Client: What does the starting design look like, and how does it sit? The target is the chemotaxis protein CheW from Novosphingopyxis, possibly just one domain of it.

Target: MRDLYLVAHIAGTQVAICTQEVESVVSVGEVVPIPAAPRRVAGMFALRSRVVTLIDPTWMVTGKHSRAEEGATAIVAEVGGHVYGFIAEAVEDVVTIPTDWIREAGGIASGWSDLAVGVATMEDRTLLVVRLENFITAPRRLAA

Starting minibinder: MELILEIITRSGTTFELFRVTDENGDDRYYIVETDPDGDESVVYDPRSSSRAWRAFRRLARAR

A model of the two together, with the target as the first chain:
Amino acid sequence: MRDLYLVAHIAGTQVAICTQEVESVVSVGEVVPIPAAPRRVAGMFALRSRVVTLIDPTWMVTGKHSRAEEGATAIVAEVGGHVYGFIAEAVEDVVTIPTDWIREAGGIASGWSDLAVGVATMEDRTLLVVRLENFITAPRRLAA
Amino acid sequence: MELILEIITRSGTTFELFRVTDENGDDRYYIVETDPDGDESVVYDPRSSSRAWRAFRRLARAR
């Protein structure tokens, strides 16, 4: 019902991600590039004893790559039994968002249309509610 | 006791934000800092979840 949401800045947009989806927020160390990987994949890095596939959500939204370099902030989550890191420009806050405050995401900007699941209206700001799995499963839709 | 969020800094220090729901359904929050050597310390703000989150955010940004 009501739960905590991670507030992040992705592709120039403030987004809210249910903390139940999030395993950790990390500062990424050495990124190993994967030359033949899909464009959404920025590379991989080691997290403790696991290899994490690094995803570039900015590519999915804008068609332009973010900087996937050492020191980047990544949101780590398990999707479909696999561990992914999602590059974020910033992780800003953790807030409680009652479910009743989240409205269906009709008429969202084209880059987010397959990624966002709702819009949360807070006291002084609007947050785009996203599910991290959508960056993995959504079709890549570019406005040309 | 529920782990809400974990932050891992470049130095290897981790901060974990926990939520504990008491018998009355009231939530409380506390922070566990673990240094790279594995030593743990508890940083706790008993006044409210908002203060716990502000402390958590400040600690995470400092590292």

Consultant: This 63-residue binder has no reliably placed position on CheW. All structures and changes in binding here come from computation, with nothing measured at the bench.

Client: What about a candidate with the binder swaps T9A, R10L and W53F?

Consultant: Without a settled pose, the old residues have no contacts to report. The candidate is superior by the score and becomes the parent sequence, the design that new swaps build on. Phe53, in the binder's helix, rests on target Leu6 and Val91 through Val94, while Leu10, in a loop, meets target Ser27. Ala9 finds no consistent partner. Phenylalanine may fit that partly hydrophobic patch better than bulkier tryptophan, but the three swaps share the credit.

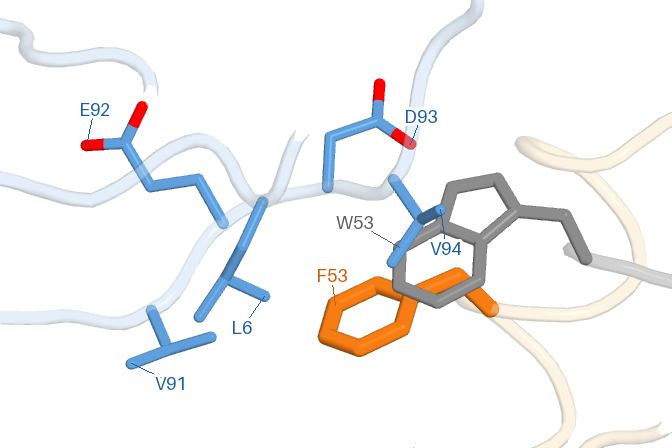
W53F beside target Leu6 and Val91 through Val94, with the old side chain gray, the new one orange and target residues blue. In every panel, a dashed line is a polar contact in that particular model; a bond that most other predictions lack is treated as absent in the text.

Client: How does L5E fare?

Consultant: Leu5, in the binder's first strand, lies against target Val22 and Val25. The swap is predicted to be very harmful, so leucine stays. The binder no longer docks convincingly, probably because a carboxylate gives up water beside those valines and gets no polar partner in return.

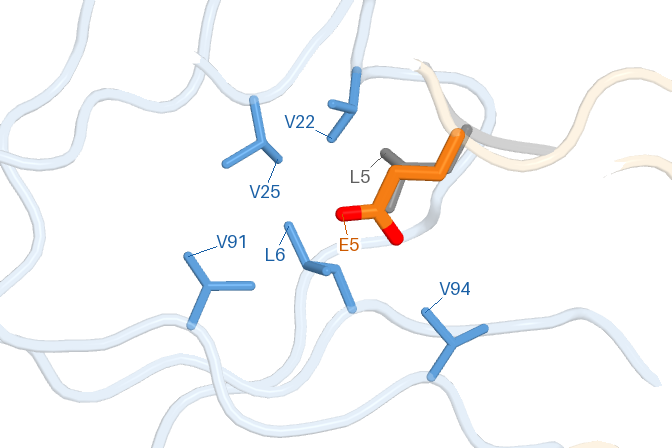
L5E laid onto the parent's pose, near target Leu6, Val22, Val25, Val91 and Val94.

Client: And T14G with F53P?

Consultant: Thr14, in the second strand, grazes target Arg48, and Phe53 covers the patch around target Val91 and Val94. This pair badly underperforms in silico and is dropped. The pose becomes uncertain. Proline removes the aromatic ring and tends to break helices, while glycine can loosen a strand, so either could contribute.

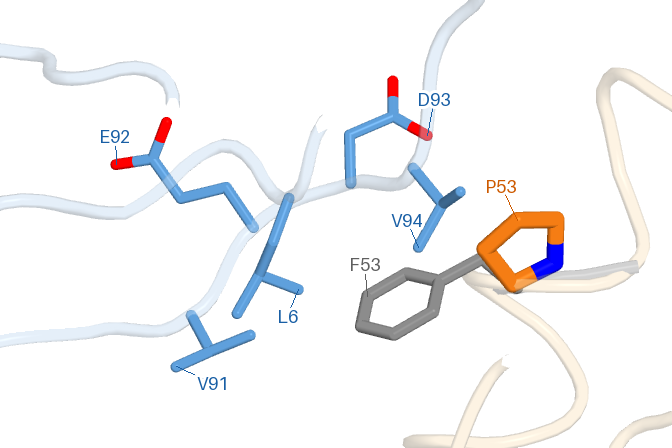
F53P laid onto the parent's pose, near target Leu6 and Val91 through Val94.

Client: What does R63N do?

Consultant: Arg63 ends the binder chain and has no lasting target contact. The swap is predicted to be harmless, though without a gain the parent sequence stands. Asn63 is equally detached, which likely explains the indifference.

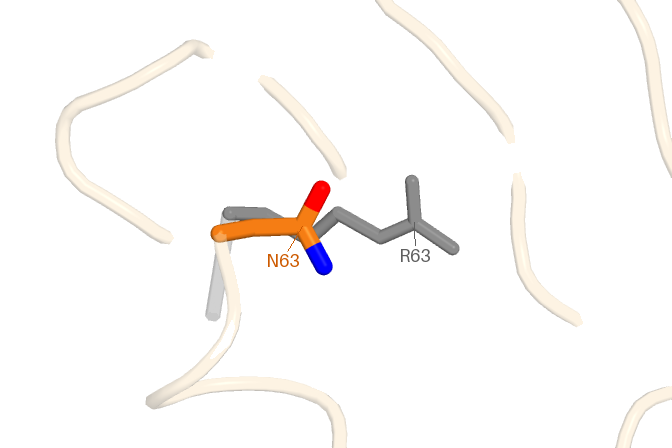
R63N, with no target residue close enough to be drawn.

Client: Suppose L5D, I8M, L10N and R19H go in together?

Consultant: Besides the contacts of Leu5 and Leu10, this involves Ile8, which makes a backbone hydrogen bond with target Val25 and nestles against target Val26 and Leu47. Arg19, in the second strand, skims target Leu4. The candidate is far inferior by the score and is set aside. No dependable pose remains. An acid at position 5 echoes L5E and may be enough, so the other swaps cannot be judged individually.

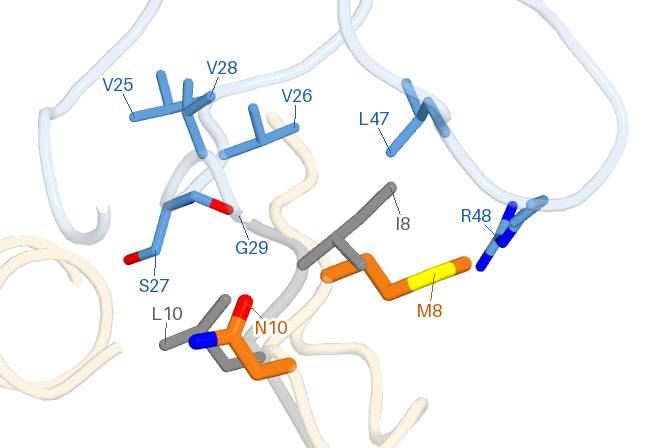
I8M and L10N laid onto the parent's pose, near target Val25 through Gly29, Leu47 and Arg48.

Client: What happens with I7W?

Consultant: Ile7, in the first strand, only brushes target Val25. Tryptophan outperforms it in silico by a wide margin and joins the parent sequence. Trp7 lies against target Val25 and Val91 and hydrogen-bonds to target Ser27. Its broad ring system, with an NH donor, seems to suit a hydrophobic surface with a polar rim. Binder Ile8 also gains target Arg48, although binder Ser49 and Arg57 lose contacts with target Val94 and Glu92, respectively.

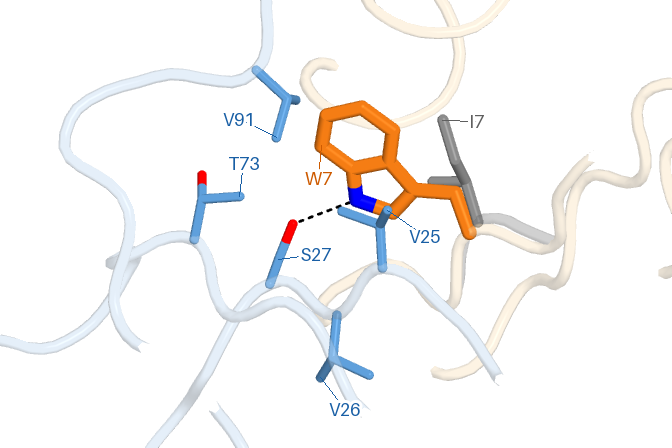
I7W among target Val25, Val26, Ser27, Thr73 and Val91.

Client: How about E6R, R19L, P46S and R47K?

Consultant: Binder Glu6 touches target Ser24, pairs its backbone with target Val25 and forms a salt bridge with target Arg48. Arg19 rests on target Leu4, while Pro46 and Arg47 have no steady partners. The set is predicted to be helpful, and all four swaps carry forward. Arg6 keeps the Ser24 and Val25 contacts without the salt bridge, so that bridge looks dispensable. Leu19 meets target Arg2, and Ser46 and Lys47 remain uninvolved. Binder Ile4 trades target Thr19 for Val94, while binder Leu5 loses target Val22 and binder Ser49 loses a hydrogen bond to target Val94. These contacts offer no clear reason for the gain.

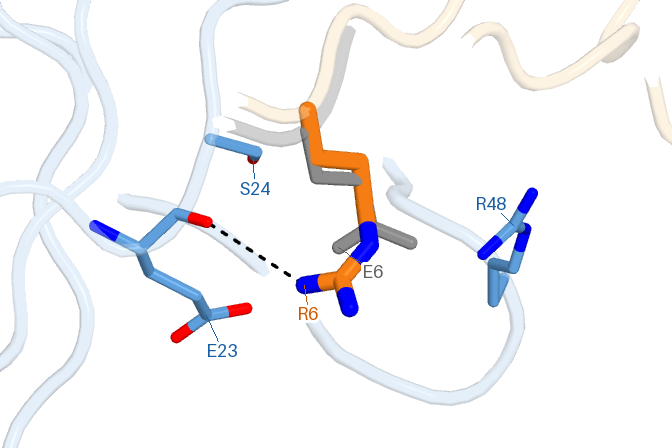
E6R near target Glu23, Ser24 and Arg48.

Client: And T14I with E16D?

Consultant: Thr14 now hydrogen-bonds to target Arg48, while its strand neighbor Glu16 has no regular contact. The candidate is roughly level by the score and is not adopted. Ile14, lacking a hydroxyl, merely grazes Arg48, binder Ile8 loses its packing there, and Asp16 stays unengaged. That hydrogen bond apparently contributes little.

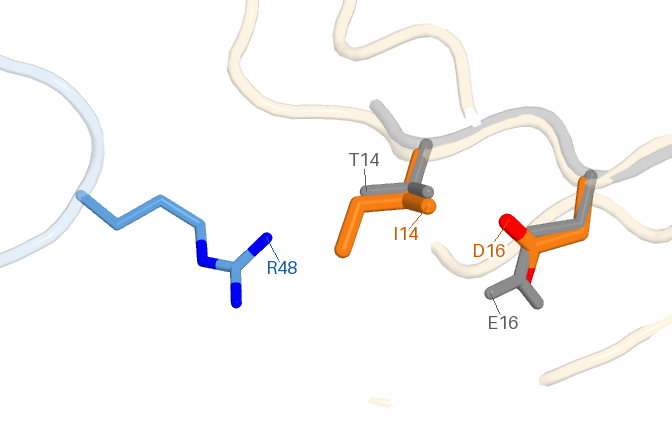
T14I and E16D, with target Arg48.

Client: What comes of E2L, R6S, L10V and L19I?

Consultant: Binder Glu2 lightly touches target Arg2 and Leu4. Arg6 meets target Ser24 and Val25, Leu10 meets target Ser27, and Leu19 meets target Arg2. The combination underperforms in silico, leaving the parent sequence in place. Ser6 and Val10 preserve their contacts, but Leu2 has none and Ile19 scarcely reaches Arg2. Looser contact near the target's N-terminus may be the cost.

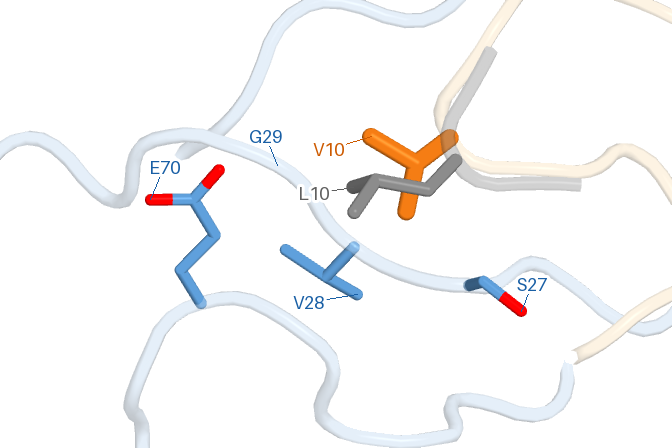
L10V near target Ser27, Val28, Gly29 and Glu70.

Client: Where do W7Y, T14I, Y44F and D45E lead?

Consultant: Trp7 spans target Val25, Val26 and Val91 and bonds to Ser27, and Thr14 bonds to target Arg48. Tyr44 and Asp45, in the fourth strand, have no steady contacts. By the score this candidate is far inferior, and it is discarded. Tyr7 keeps the hydrogen bond but misses Val91, Ile14 only skims Arg48, and Phe44 and Glu45 stay unengaged. Binder Leu5 gains target Leu6, but binder Ile4, Ile8 and Phe53 lose target Val94, Arg48 and Val91, respectively. Since T14I is tolerated alongside E16D, the smaller ring at position 7 is the leading suspect.

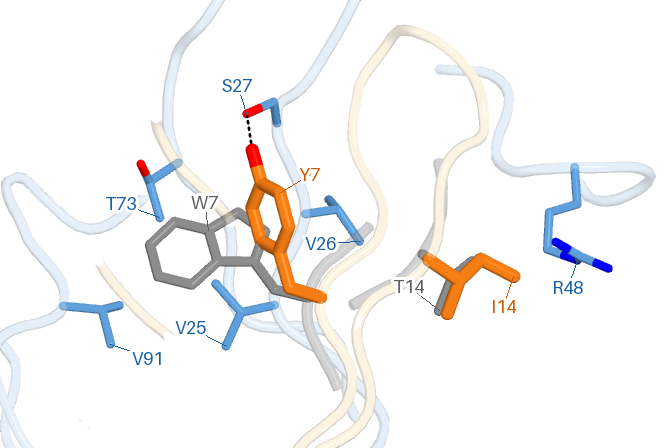
W7Y and T14I near target Val25 through Ser27, Arg48, Thr73 and Val91.

Client: What about E2A, L10K, G12D and L19F?

Consultant: Binder Glu2 and Leu19 sit by target Arg2, Leu10 rests on target Ser27, and Gly12, in the second strand, brushes target Arg48. These swaps are predicted to be harmful, so none is kept. Asp12 gains a salt bridge, a backbone hydrogen bond and packing with Arg48, and binder Leu5 regains target Val22. However, Ala2 loses contact, Phe19 shifts to target Met1, Lys10 only grazes target Ser27 and Glu70, and Trp7 loses its hydrogen bond. The weaker hold around Ser27 may outweigh the new charge pair.

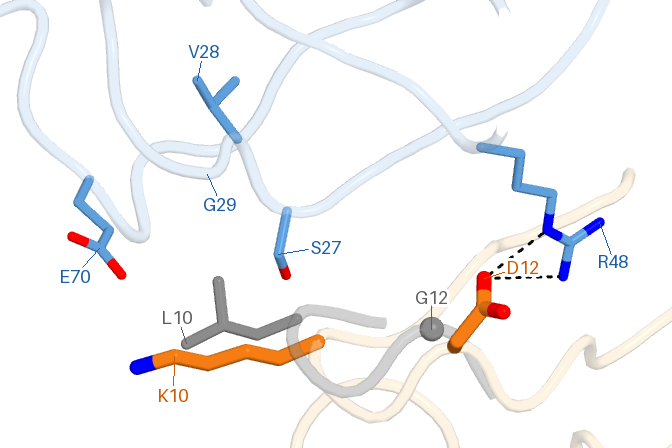
L10K and G12D near target Ser27 through Gly29, Arg48 and Glu70.

Client: And I4A, L5W, I8V and F53R?

Consultant: Binder Ile4 lies on target Leu4 and Val94, Leu5 on target Val25, and Phe53 on target Val91 through Val94. Ile8 pairs its backbone with target Val25 and Ser27 and leans on target Val26, Leu47 and Arg48. The candidate underperforms severely in silico and goes no further. Its placement is unreliable. Shrinking two hydrophobic side chains, enlarging another and replacing a ring with a charge probably disrupts the fit in several places.

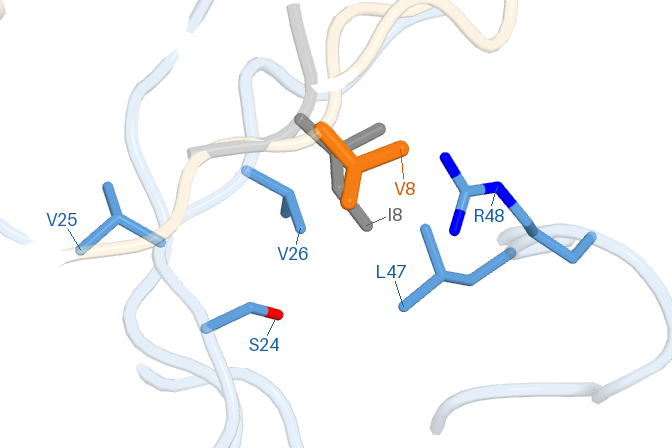
I8V laid onto the parent's pose, near target Ser24 through Val26, Leu47 and Arg48.

Client: How do I8L and L10A compare?

Consultant: Both Ile8, through its backbone, and Leu10 engage target Ser27. The pair is inferior by the score, so the parent sequence holds. Leu8 keeps the other contacts and adds target Ser24, but loses the backbone bond to Ser27. Ala10 has no steady contact, and Trp7 loses its Ser27 bond too. Binder Leu5 gains target Val22, and binder Ala9 and Thr13 gain backbone hydrogen bonds to target Arg48, which apparently cannot make up for releasing Ser27.

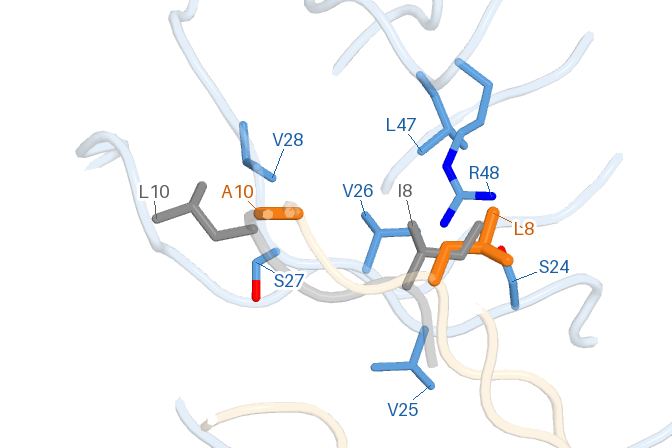
I8L and L10A near target Ser24 through Val28, Leu47 and Arg48.

Client: What do E2T, W7R, L10N and L19Q give?

Consultant: Binder Glu2 and Leu19 border target Arg2, Trp7 covers the target's valines, and both Trp7 and Leu10 meet target Ser27. The change is predicted to be strongly harmful and is left behind. No convincing pose emerges. Three hydrophobic side chains turn polar, and given the result of I7W, losing tryptophan is probably a major part of it.

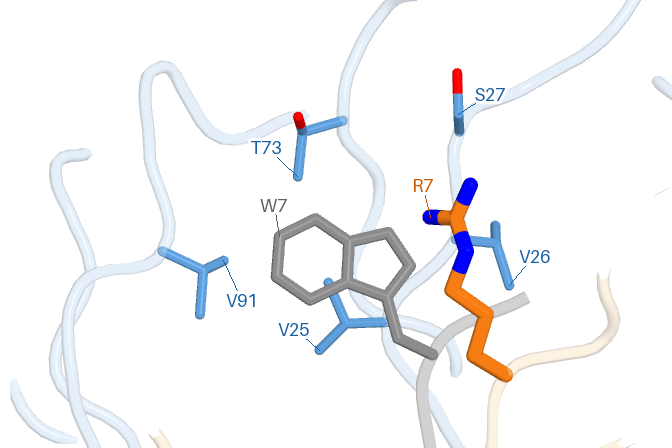
W7R near target Val25 through Ser27, Thr73 and Val91.

Client: And R6Y, A9Y, T14R and F53Y?

Consultant: Arg6 meets target Ser24 and Val25, Ala9 skims target Ser27, Thr14 bonds to target Arg48, and Phe53 lies over target Val91 through Val94. The set is markedly inferior by the score and is not retained. The docking becomes uncertain, so no contacts explain why. Crowding by the tyrosines or repulsion between binder Arg14 and target Arg48 are possibilities.

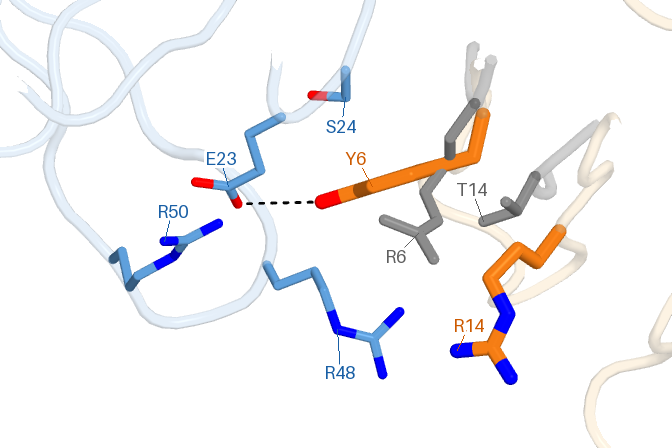
R6Y and T14R laid onto the parent's pose, near target Glu23, Ser24, Arg48 and Arg50.

Client: What about T21I with Y29W?

Consultant: Thr21, in the second strand, just reaches target Arg2, while Tyr29, in the third, has no consistent contact. This candidate outperforms the parent sequence in silico and replaces it. Ile21 remains marginal, but Trp29 settles on target Leu4 and Val94. Binder Ile4 moves from target Val94 to Thr19, and binder Leu5 from target Val25 to Thr19 and Val22. The larger ring plausibly extends the hydrophobic interface, though its effect is not isolated.

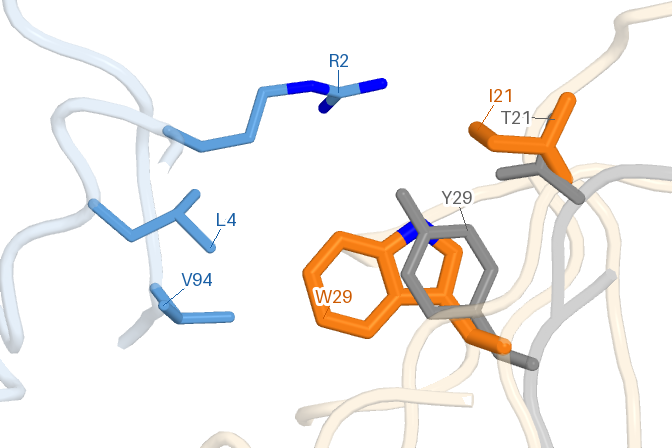
Y29W and T21I near target Arg2, Leu4 and Val94.

Client: How do I31V, L59H, R61L and R63N fare?

Consultant: Ile31 is in the third strand, Leu59 and Arg61 are in the helix, and Arg63 is at the tip, all without steady target contact. Together the swaps are predicted to be helpful and are kept. Only Leu61 reaches the target, brushing Ser27. Binder Ser49 now hydrogen-bonds to the backbone of target Val94, and binder Ser50 to target Asp93. The helix may seat slightly differently, but the cause is unclear.

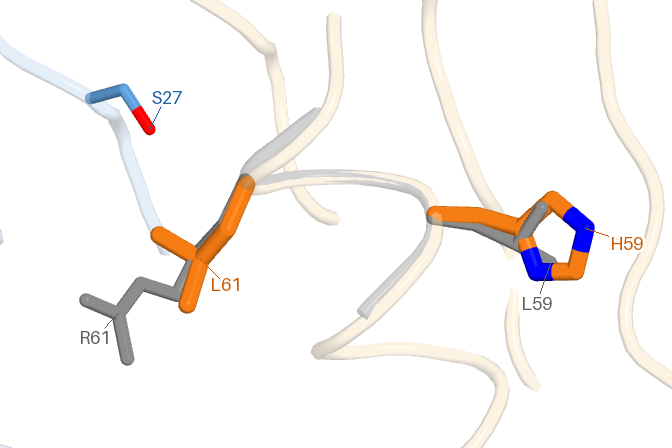
R61L and L59H, with target Ser27.

Client: Which design comes out best overall?

Consultant: That last candidate, which is far superior to the start by the score and has a confidently modelled interface.

Its sequence is: MELILRWIALSGTTFELFLVIDENGDDRWYVVETDPDGDESVVYDSKSSSRAFRAFRRHALAN

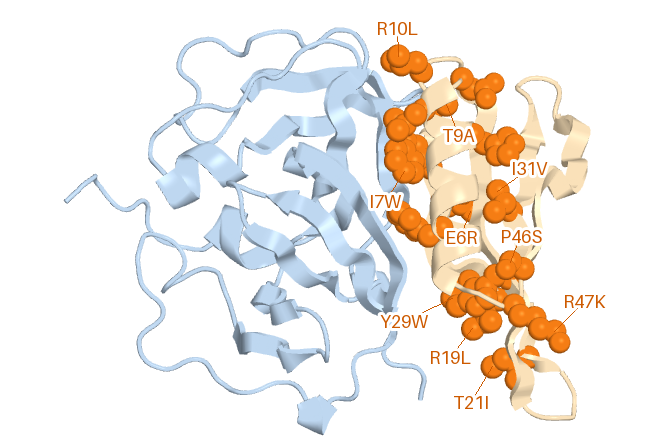
The whole final complex, with the target pale blue, the binder pale orange and side chains that differ from the start as orange spheres.

Client: So what does this target want from a binder?

Consultant: The predictions favor a strand that pairs with target Val25 and Ser27 through the backbone of binder positions 6 and 8, surrounded by hydrophobic side chains. Single swaps give the firmest evidence: tryptophan at 7, reaching target Val91 and bonding to Ser27, and leucine over glutamate at 5, beside target Val22.

Grouped swaps support isoleucine at 8 against target Val26 and Leu47, leucine at 10 on target Ser27, tryptophan at 29 on target Leu4 and Val94, and phenylalanine at 53 over target Leu6 and Val91 through Val94. Polar contacts line the rim, including binder Asp27 with target Arg2 and binder Ser49, Ser50 and Arg57 along target Val91 through Val94.

The predictions argue against acids at 5, a smaller or charged residue at 7 and, more tentatively, replacing Phe53. They also disfavor trading the hold on target Ser27 for extra bonds to target Arg48.